# Designing a nanobody against a euryarchaeal endonuclease

The starting design is a 122-residue nanobody facing an endonuclease from Euryarchaeota. All structures and binding effects here are calculated, and only experiments could confirm them.

Target: MKLTGLSNFVILKGEKLSKNRKICDHVIFIGNDRTIIVIVEFKSRNARPSEIEKKFTNCSTAALDILEKCDSPQYEFYHIVIVRNWRPHEYRKIVNMSLAIRGKRYPIIPLAKEVSLSDVLSRFQY

Starting nanobody: QVQLVESGGGLVQAGGSLRLSCAASGLTLSIFNMGWFRQAPGKEREFVAAITRDGDTDYADSVKGRFTISRDNSKNTQYLQMNSLKPEDTAVYYCAANPFPSVRSERFYDYWGQGTQVTVSS

Predicted complex (target, then binder):
């Protein structure tokens, strides 16, 4: 599937990447000048910061294991959590969090309900 | 709890300079792309400048060469240096933060300041 402004992308369910119980819902690989890796978690409620951190760390590690097999040298992560009904305390904590992946820090990006994977992909078009 | 606050606006004569500041709290600017947008009376809000978290800059054609965006991560603050100001630069200027790679479209900015007025008199 192609979106406007994107050349190549693949969407995988996190469970296809790893048998780890603490894994994200989706991983999206977008092939541009560098490989963009989008890690997505959907929650109806109770977006516990420590649980999100574990899932994103595990998914990021699994995604990099795939890239090492593909001899792809450059990548950039985006970590997105979409919650139907955000609890204000959890939202505030998530928006102040970041993940260290291979020595670089990435924000955890909270989005509101009604955001689909298609909407997420649109954030990466030109 | 997340707050972006602009300062440094005001009245200046054409040809003059102003430096706008945008201070953040509840959000660590060094891991976000930062942008400036402006809205003149009766017009749509338009892109002015952006700086990515990796330090790359982008400018609207109308300000290129006159405006310079920068940031000081130790102060959690970004800046817009505006030189050679023209009456056409009169607008409310807004700073914004965007974690996504596309920096020109306001729809990708999730965090916004309240705006600061810049008025350039002839």
């Amino acid at each position: 599937m192609k979106l406007t402004g994107l050349s190549n992308f693949v969407i995988l369910k996190g469970e296809k990447l790893s048998k780890n119980r603490k894994i994200c819902d989706h991983v999206i690989f977008i092939g541009n000048d560098r490989t963009i890796i989008v890690i997505v978690e959907f929650k109806s409620r109770n977006a516990r910061p420590s649980e999100i951190e574990k899932k994103f760390t595990n998914c990021s590690t699994a995604a990099l294991d795939i890239l090492e097999k593909c001899d792809s040298p450059q990548y950039e992560f985006y970590h997105i959590v979409i919650v139907r009904n955000w609890r204000p305390h959890e939202y505030r904590k998530i928006v102040n969090m970041s993940l260290a992946i291979r020595g670089k820090r990435y924000p955890i990006i909270p989005l509101a309900k009604e955001v689909s994977l298609s909407d997420v992909l649109s954030r990466f078009q030109y | 709890q997340v707050q972006l606050v602009e300062s440094g606006g005001g009245l200046v004569q054409a040809g003059g300079s102003l430096r706008l500041s945008c201070a953040a709290s509840g959000l660590t600017l060094s891991i976000f792309n930062m942008g400036w947008f402006r809205q003149a009376p009766g017009k749509e809000r338009e892109f002015v400048a952006a700086i990515t978290r990796d330090g790359d800059t982008d400018y609207a054609d109308s300000v290129k060469g006159r405006f310079t965006i920068s940031r000081d991560n130790s102060k959690n603050t970004q800046y817009l240096q505006m030189n050679s100001l023209k009456p056409e630069d009169t607008a409310v200027y807004y700073c914004a933060a965007n974690p996504f790679p596309s920096v020109r479209s306001e729809r990708f900015y999730d965090y916004w300041g309240q705006g600061t007025q810049v008025t350039v008199s002839s």

Residues are numbered sequentially along each chain, without an antibody numbering scheme. The nanobody's CDR3 loop lays Phe100 against target Ile80, Ile109, Leu111, Arg123 and Phe124, with Pro101 beside it on target Tyr78 and Phe124. CDR1 meets target Asn96 and Pro107. Binder Arg53 forms a salt bridge with target Glu76, as does binder Asp110 with target Arg123.

Each step mutates the template, meaning the best design so far, and is compared with it. Mutated residues always belong to the nanobody.

Step 1. Ser102 to Tyr, in CDR3, gives a predicted gain. Serine hydrogen-bonds to the backbone of target Gln125, whereas the tyrosine ring lies against Phe124, Gln125 and Tyr126 at the end of the target chain. Binder Arg107 also picks up hydrogen bonds to the target backbone at Ser122 and Gln125, and binder Thr28 to Asn96. The larger side chain probably helps by covering more of this tail. Tyr102 joins the template.

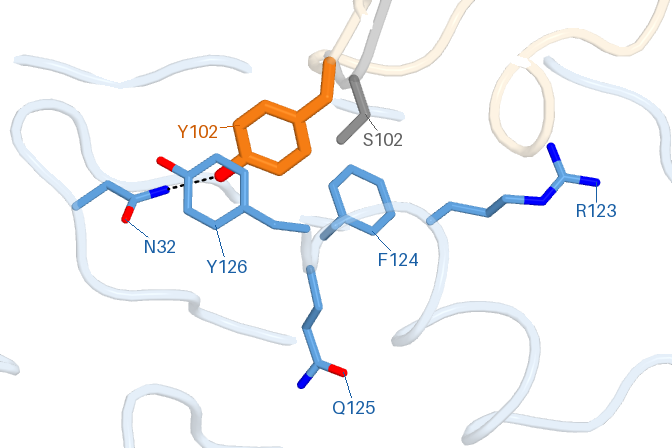
Ser102 to Tyr beside target Phe124, Gln125 and Tyr126, with the old side chain gray, the new one orange and target residues blue. Here and below, any dashes link polar atoms that lie close in one sampled model; the description keeps to bonds found in a majority of the models.

Step 2. Phe108 to Tyr, in CDR3, leaves predicted binding about level. The ring still rests on target Arg123 and the residue adds a hydrogen bond to the target's Gln125 backbone, but binder Arg107 loses its bond to target Ser122. The two effects may cancel. The template keeps Phe108.

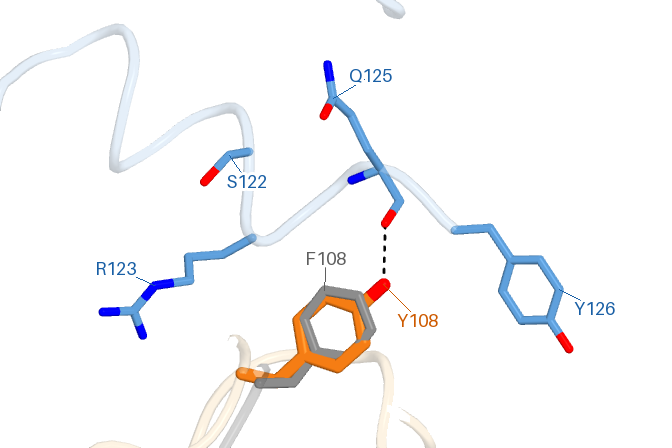
Phe108 to Tyr near target Ser122, Arg123, Gln125 and Tyr126.

Step 3. Tyr111 to Lys, at the end of CDR3, brings a predicted loss. In the template, tyrosine hydrogen-bonds to target Tyr91 and leans on Val95, both in a helix. Lysine only grazes Tyr91, and binder Arg107 again lets go of target Ser122. A flexible, charged chain seems a poor substitute for a ring with a hydroxyl, and Tyr111 stays.

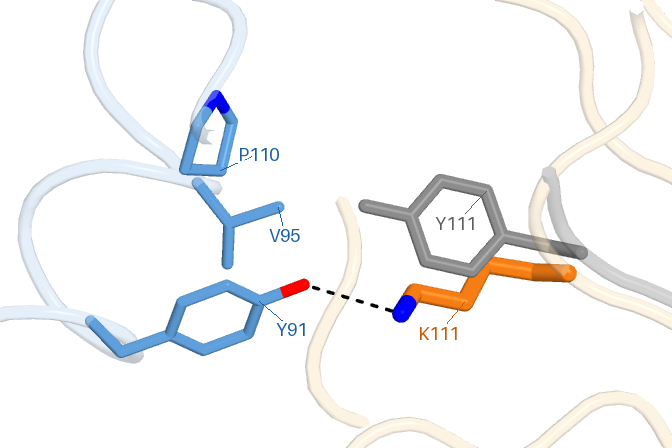
Tyr111 to Lys near target Tyr91, Val95 and Pro110.

Step 4. Pro101 to Ile with Asp110 to Gln, both in CDR3, makes no clear predicted difference. Isoleucine keeps proline's contacts with target Tyr78 and Phe124 and also reaches Ile36. Neutral glutamine trades the salt bridge with target Arg123 for a hydrogen bond to the target's Pro110 backbone. CDR1 gains some packing but loses its hydrogen bonds to target Asn96. Benefits and costs may balance, and neither mutation is kept.

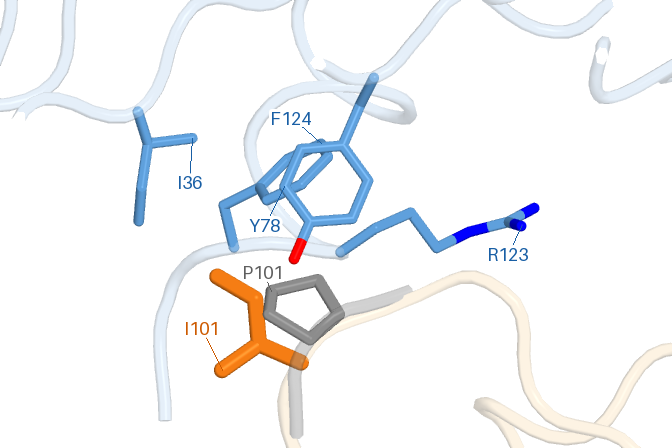
Pro101 to Ile among target Ile36, Tyr78, Arg123 and Phe124.

Step 5. Ile31 to Thr, Phe108 to Tyr and Asp110 to Glu together produce a large predicted loss. The nanobody can no longer be placed reliably, so there are no new contacts to read. Threonine offers less hydrophobic surface for target Pro107, and the longer glutamate might misalign the salt bridge with target Arg123. Tyr108 alone was tolerated on this template, which points to the other mutations or the combination. All are dropped.

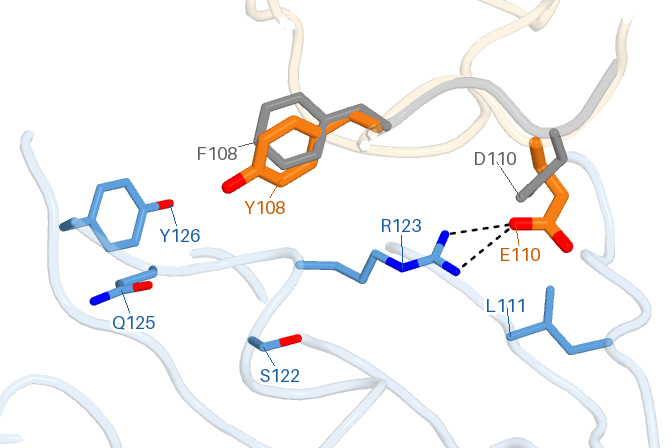
Phe108 to Tyr and Asp110 to Glu near target Leu111, Arg123 and Tyr126.

Step 6. Combining Pro101 to Ala, Phe108 to Tyr and Tyr111 to Gly also gives a large predicted loss, with no dependable binding arrangement. Alanine offers less to target Tyr78 and Phe124, and glycine has no side chain for target Tyr91 or Val95. Both could also loosen CDR3, though their effects cannot be separated. The template stands.

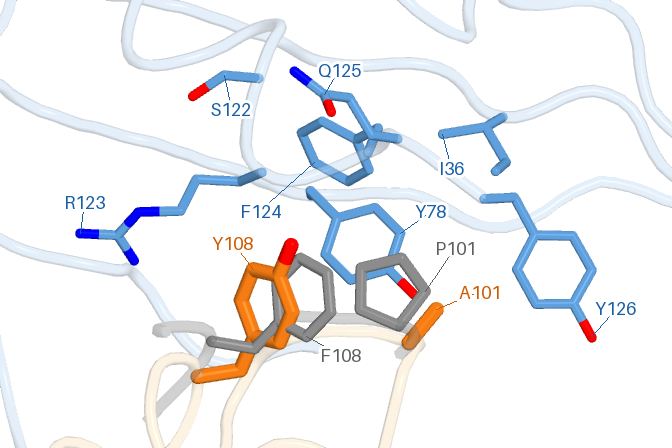
Phe108 to Tyr and Pro101 to Ala near target Tyr78, Arg123 and Phe124.

Step 7. Leu27 to Phe and Ile31 to Phe, both in CDR1, yield a predicted gain. Leu27 only brushed the target, while Phe27 settles on its Val95. Phe31 keeps the contact with target Pro107 and extends to Ser98, and framework Val2 now meets target Tyr91. Broad rings plausibly cover this strand and helix surface better, though the credit belongs to the pair. Both are carried forward.

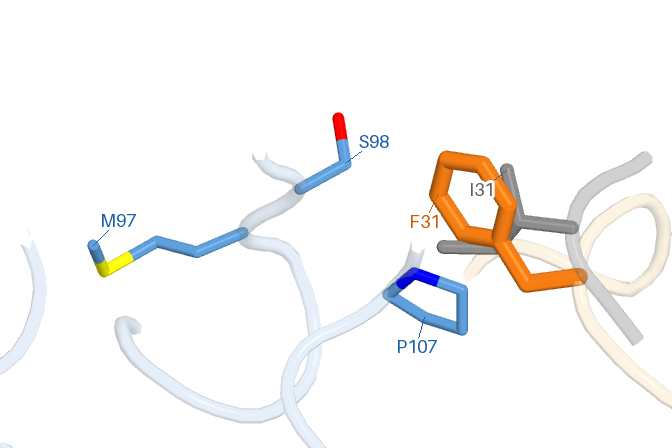
Ile31 to Phe beside target Met97, Ser98 and Pro107.

Step 8. Thr28 to Tyr in CDR1, with Arg53 to Gln in CDR2, causes a large predicted loss. No trustworthy placement emerges. Thr28 had only a glancing contact with target Asn96, while Arg53 paired with target Glu76, a salt bridge that uncharged glutamine cannot make. The missing charge is a plausible cause, but the bulky tyrosine could also interfere. Neither is adopted.

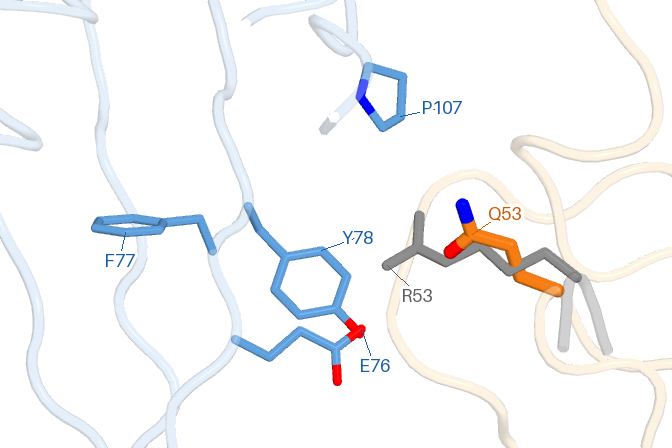
Arg53 to Gln, overlaid on the template's pose, near target Glu76, Tyr78 and Pro107.

Step 9. With Tyr102 to Arg, predicted binding is essentially unchanged. Arginine is long enough to cover target Phe124, Gln125 and Tyr126, and it also touches Arg123. It hydrogen-bonds to the target backbone at Ser122 and Gln125, just where binder Arg107 loses its own bonds. One arginine apparently takes over from the other, suggesting that reach matters more at 102 than aromaticity. Tyr102 remains.

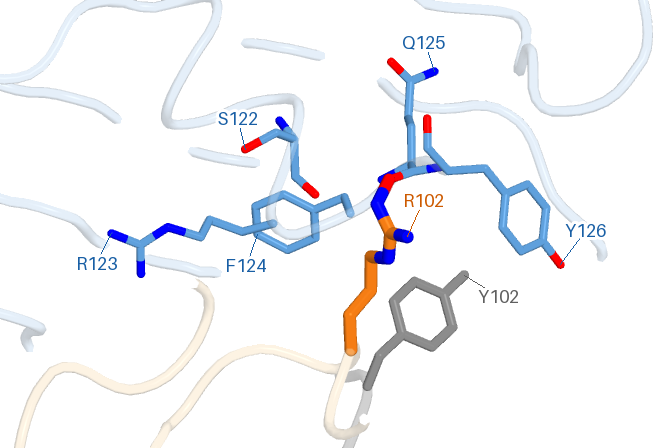
Tyr102 to Arg along target Ser122 through Tyr126.

Step 10. Phe100 to Pro, in CDR3, results in a large predicted loss. The phenylalanine sat among target Ile80, Ile109, Arg123 and Phe124, and the variant finds no convincing position on the target. Proline probably cannot fill this largely hydrophobic site, and its constrained backbone may distort the loop. This single mutation marks Phe100 as a likely anchor, and the template retains it.

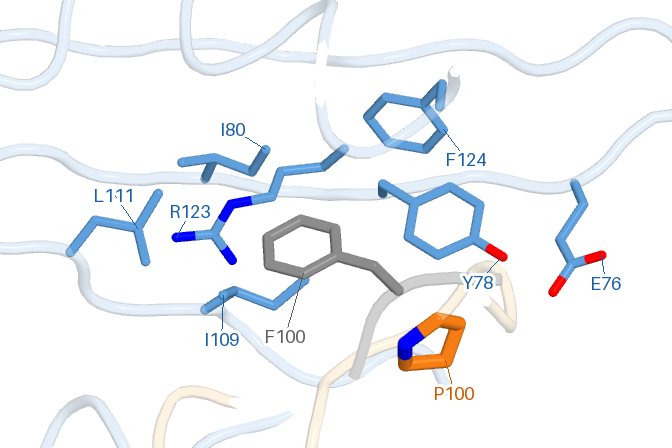
Phe100 to Pro, overlaid on the template's pose, among target Ile80, Ile109, Arg123 and Phe124.

Step 11. Phe32 to Tyr, Arg53 to Lys and Pro101 to Ile, one in each CDR, deliver a predicted gain. Tyr32 skims target Val95 just as phenylalanine did, and Lys53 preserves the salt bridge with target Glu76. Ile101 adds target Ile36 to Tyr78 and Phe124, while binder Phe27 eases off target Val95. Fuller hydrophobic packing at 101 may contribute, but that mutation is never tested alone. All three enter the template.

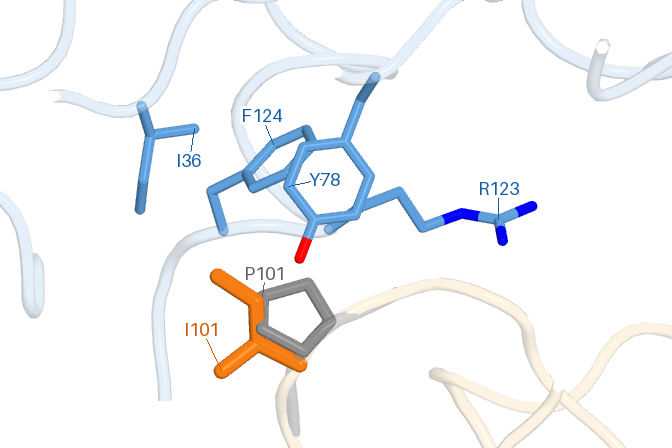
Pro101 to Ile beside target Ile36, Tyr78, Arg123 and Phe124.

Step 12. Gly26 to Arg, Phe108 to Tyr and Tyr111 to Phe lead to a large predicted loss, leaving the nanobody's position uncertain. In CDR1, Gly26 hydrogen-bonded through its backbone to target Asn96, a geometry arginine might disturb. Phe111 lacks the hydroxyl for bonding to target Tyr91, and Tyr108 alters a ring that lay on target Arg123 and Tyr126. Any could be responsible, and none is kept.

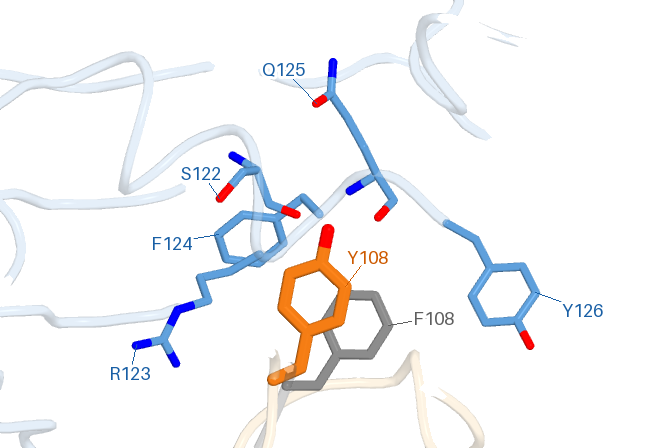
Phe108 to Tyr, overlaid on the template's pose, near target Arg123, Gln125 and Tyr126.

Step 13. Phe108 to Tyr by itself now gives a large predicted loss, again without a reliable placement. It could therefore account for step 12 alone. Yet it was neutral in step 2, so its effect depends on the surrounding design. Phe108 now touches target Tyr126 as well as Arg123, perhaps leaving less room for a hydroxyl, though the contacts do not establish this. Phe108 stays.

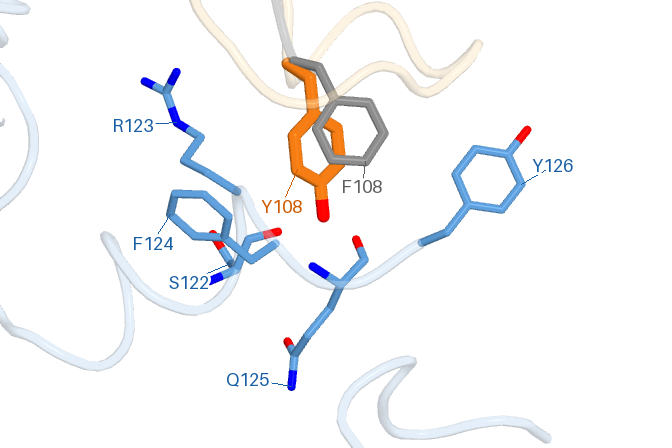
Phe108 to Tyr, overlaid on the template's pose, beside target Ser122 through Tyr126.

Step 14. Phe31 to Thr with Tyr111 to Leu incurs a large predicted loss. Where Phe31 spanned target Ser98, Arg105 and Pro107, threonine reaches only Pro107. Leucine gives up the hydrogen bond to target Tyr91 and finds no lasting contact. Binder Tyr102 also leaves the target's tail, suggesting that the disruption spreads across the interface. The pair is discarded.

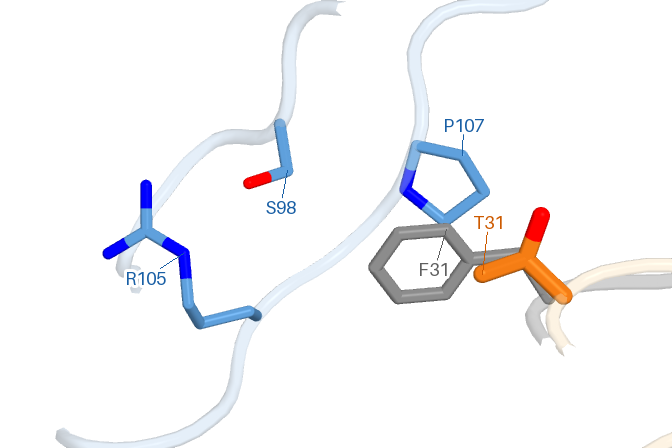
Phe31 to Thr beside target Ser98, Arg105 and Pro107.

Step 15. For Tyr102 to Ala, Arg107 to Lys and Tyr111 to His, the result is a large predicted loss. Alanine falls short of the target's tail. Lysine keeps the positive charge but not arginine's hydrogen bonds to the target backbone at Ser122 and Gln125, and histidine only grazes target Tyr91. Binder Phe100 also loses target Ile80. Several supports weaken at once, so no single mutation can be blamed, and the template is unchanged.

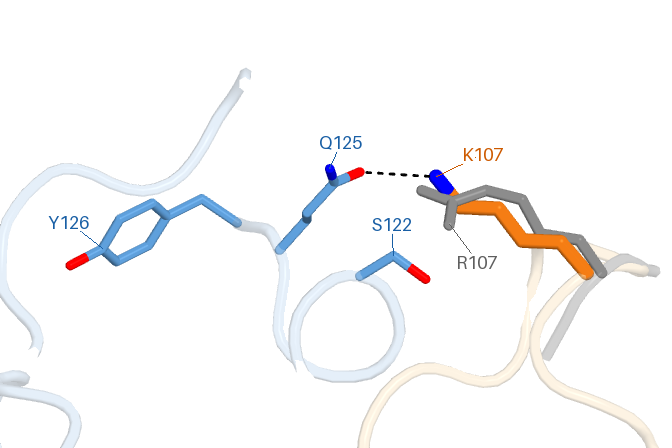
Arg107 to Lys near target Ser122, Gln125 and Tyr126.

Step 16. Phe31 to Thr and Tyr102 to Ser together show a large predicted loss. Threonine again touches only target Pro107, and serine exchanges broad packing on the tail for a hydrogen bond to the target's Gln125 backbone. Binder Arg107 loses its hydrogen bonds, mirroring step 1, and binder Ile101 leaves target Tyr78. Small side chains seem to cover these surfaces poorly. Neither is retained.

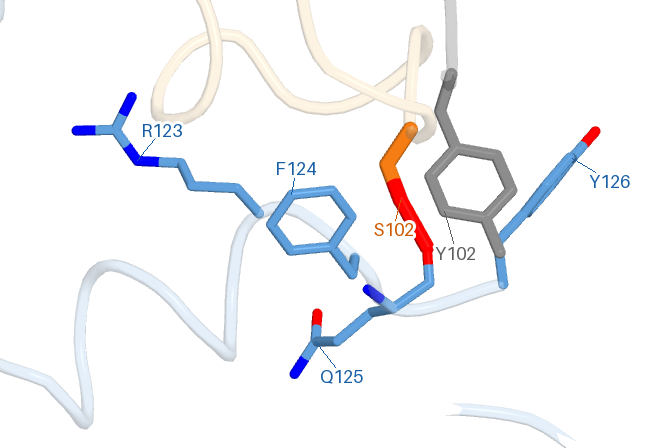
Tyr102 to Ser beside target Arg123, Phe124, Gln125 and Tyr126.

Step 17. Phe27 to Leu with Ile101 to Met leaves the prediction about even. Either residue at 27 only brushes target Val95 and Asn96. Methionine keeps target Phe124 but loses Ile36 and Tyr78, and binder Phe108 slips off target Tyr126. The contacts do not explain why this costs so little, and they caution against crediting step 11 to isoleucine's reach. The template stays as it is.

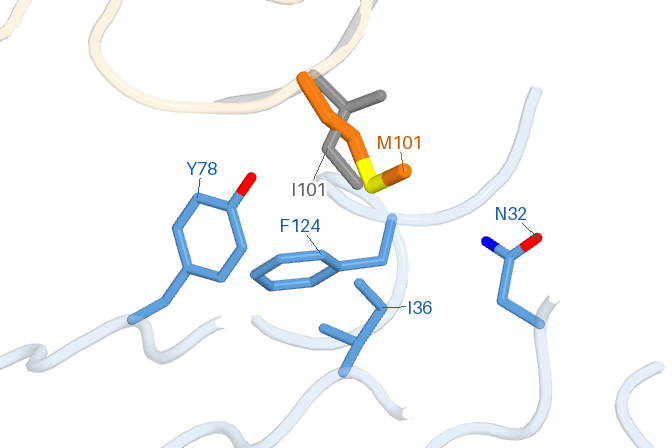
Ile101 to Met near target Ile36, Tyr78 and Phe124.

The best design overall comes from step 11. It carries Leu27 to Phe, Ile31 to Phe, Phe32 to Tyr, Arg53 to Lys, Pro101 to Ile and Ser102 to Tyr, with a large predicted gain over the start and a confidently modelled interface.

Final nanobody: QVQLVESGGGLVQAGGSLRLSCAASGFTLSFYNMGWFRQAPGKEREFVAAITKDGDTDYADSVKGRFTISRDNSKNTQYLQMNSLKPEDTAVYYCAANPFIYVRSERFYDYWGQGTQVTVSS

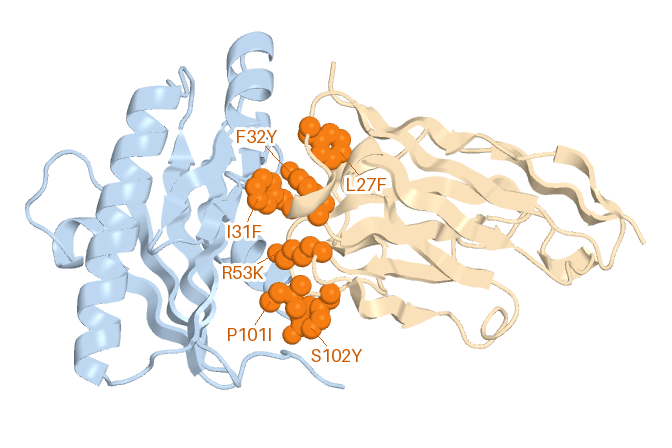
The whole final complex, with the target pale blue, the binder pale orange and side chains that differ from the start as orange spheres.

The predictions favor a binder built around CDR3. Phe100 fills the site formed by target Ile80, Ile109, Arg123 and Phe124, with a hydrophobic neighbor at 101. A large side chain at 102, tyrosine or arginine, covers the target's tail, supported by Arg107 bonding to its backbone and Phe108 lying on target Arg123 and Tyr126. Tyr111 supplies a hydrogen bond to target Tyr91.

With less certainty, because these positions only changed alongside others, the predictions favor a ring at 31 over target Pro107, a positive charge at 53 facing target Glu76, and Asp110 facing target Arg123. Position 27 appears tolerant. They disfavor proline at 100, lysine at 111, small side chains at 102, combinations that put threonine at 31, and, in the final design, tyrosine at 108.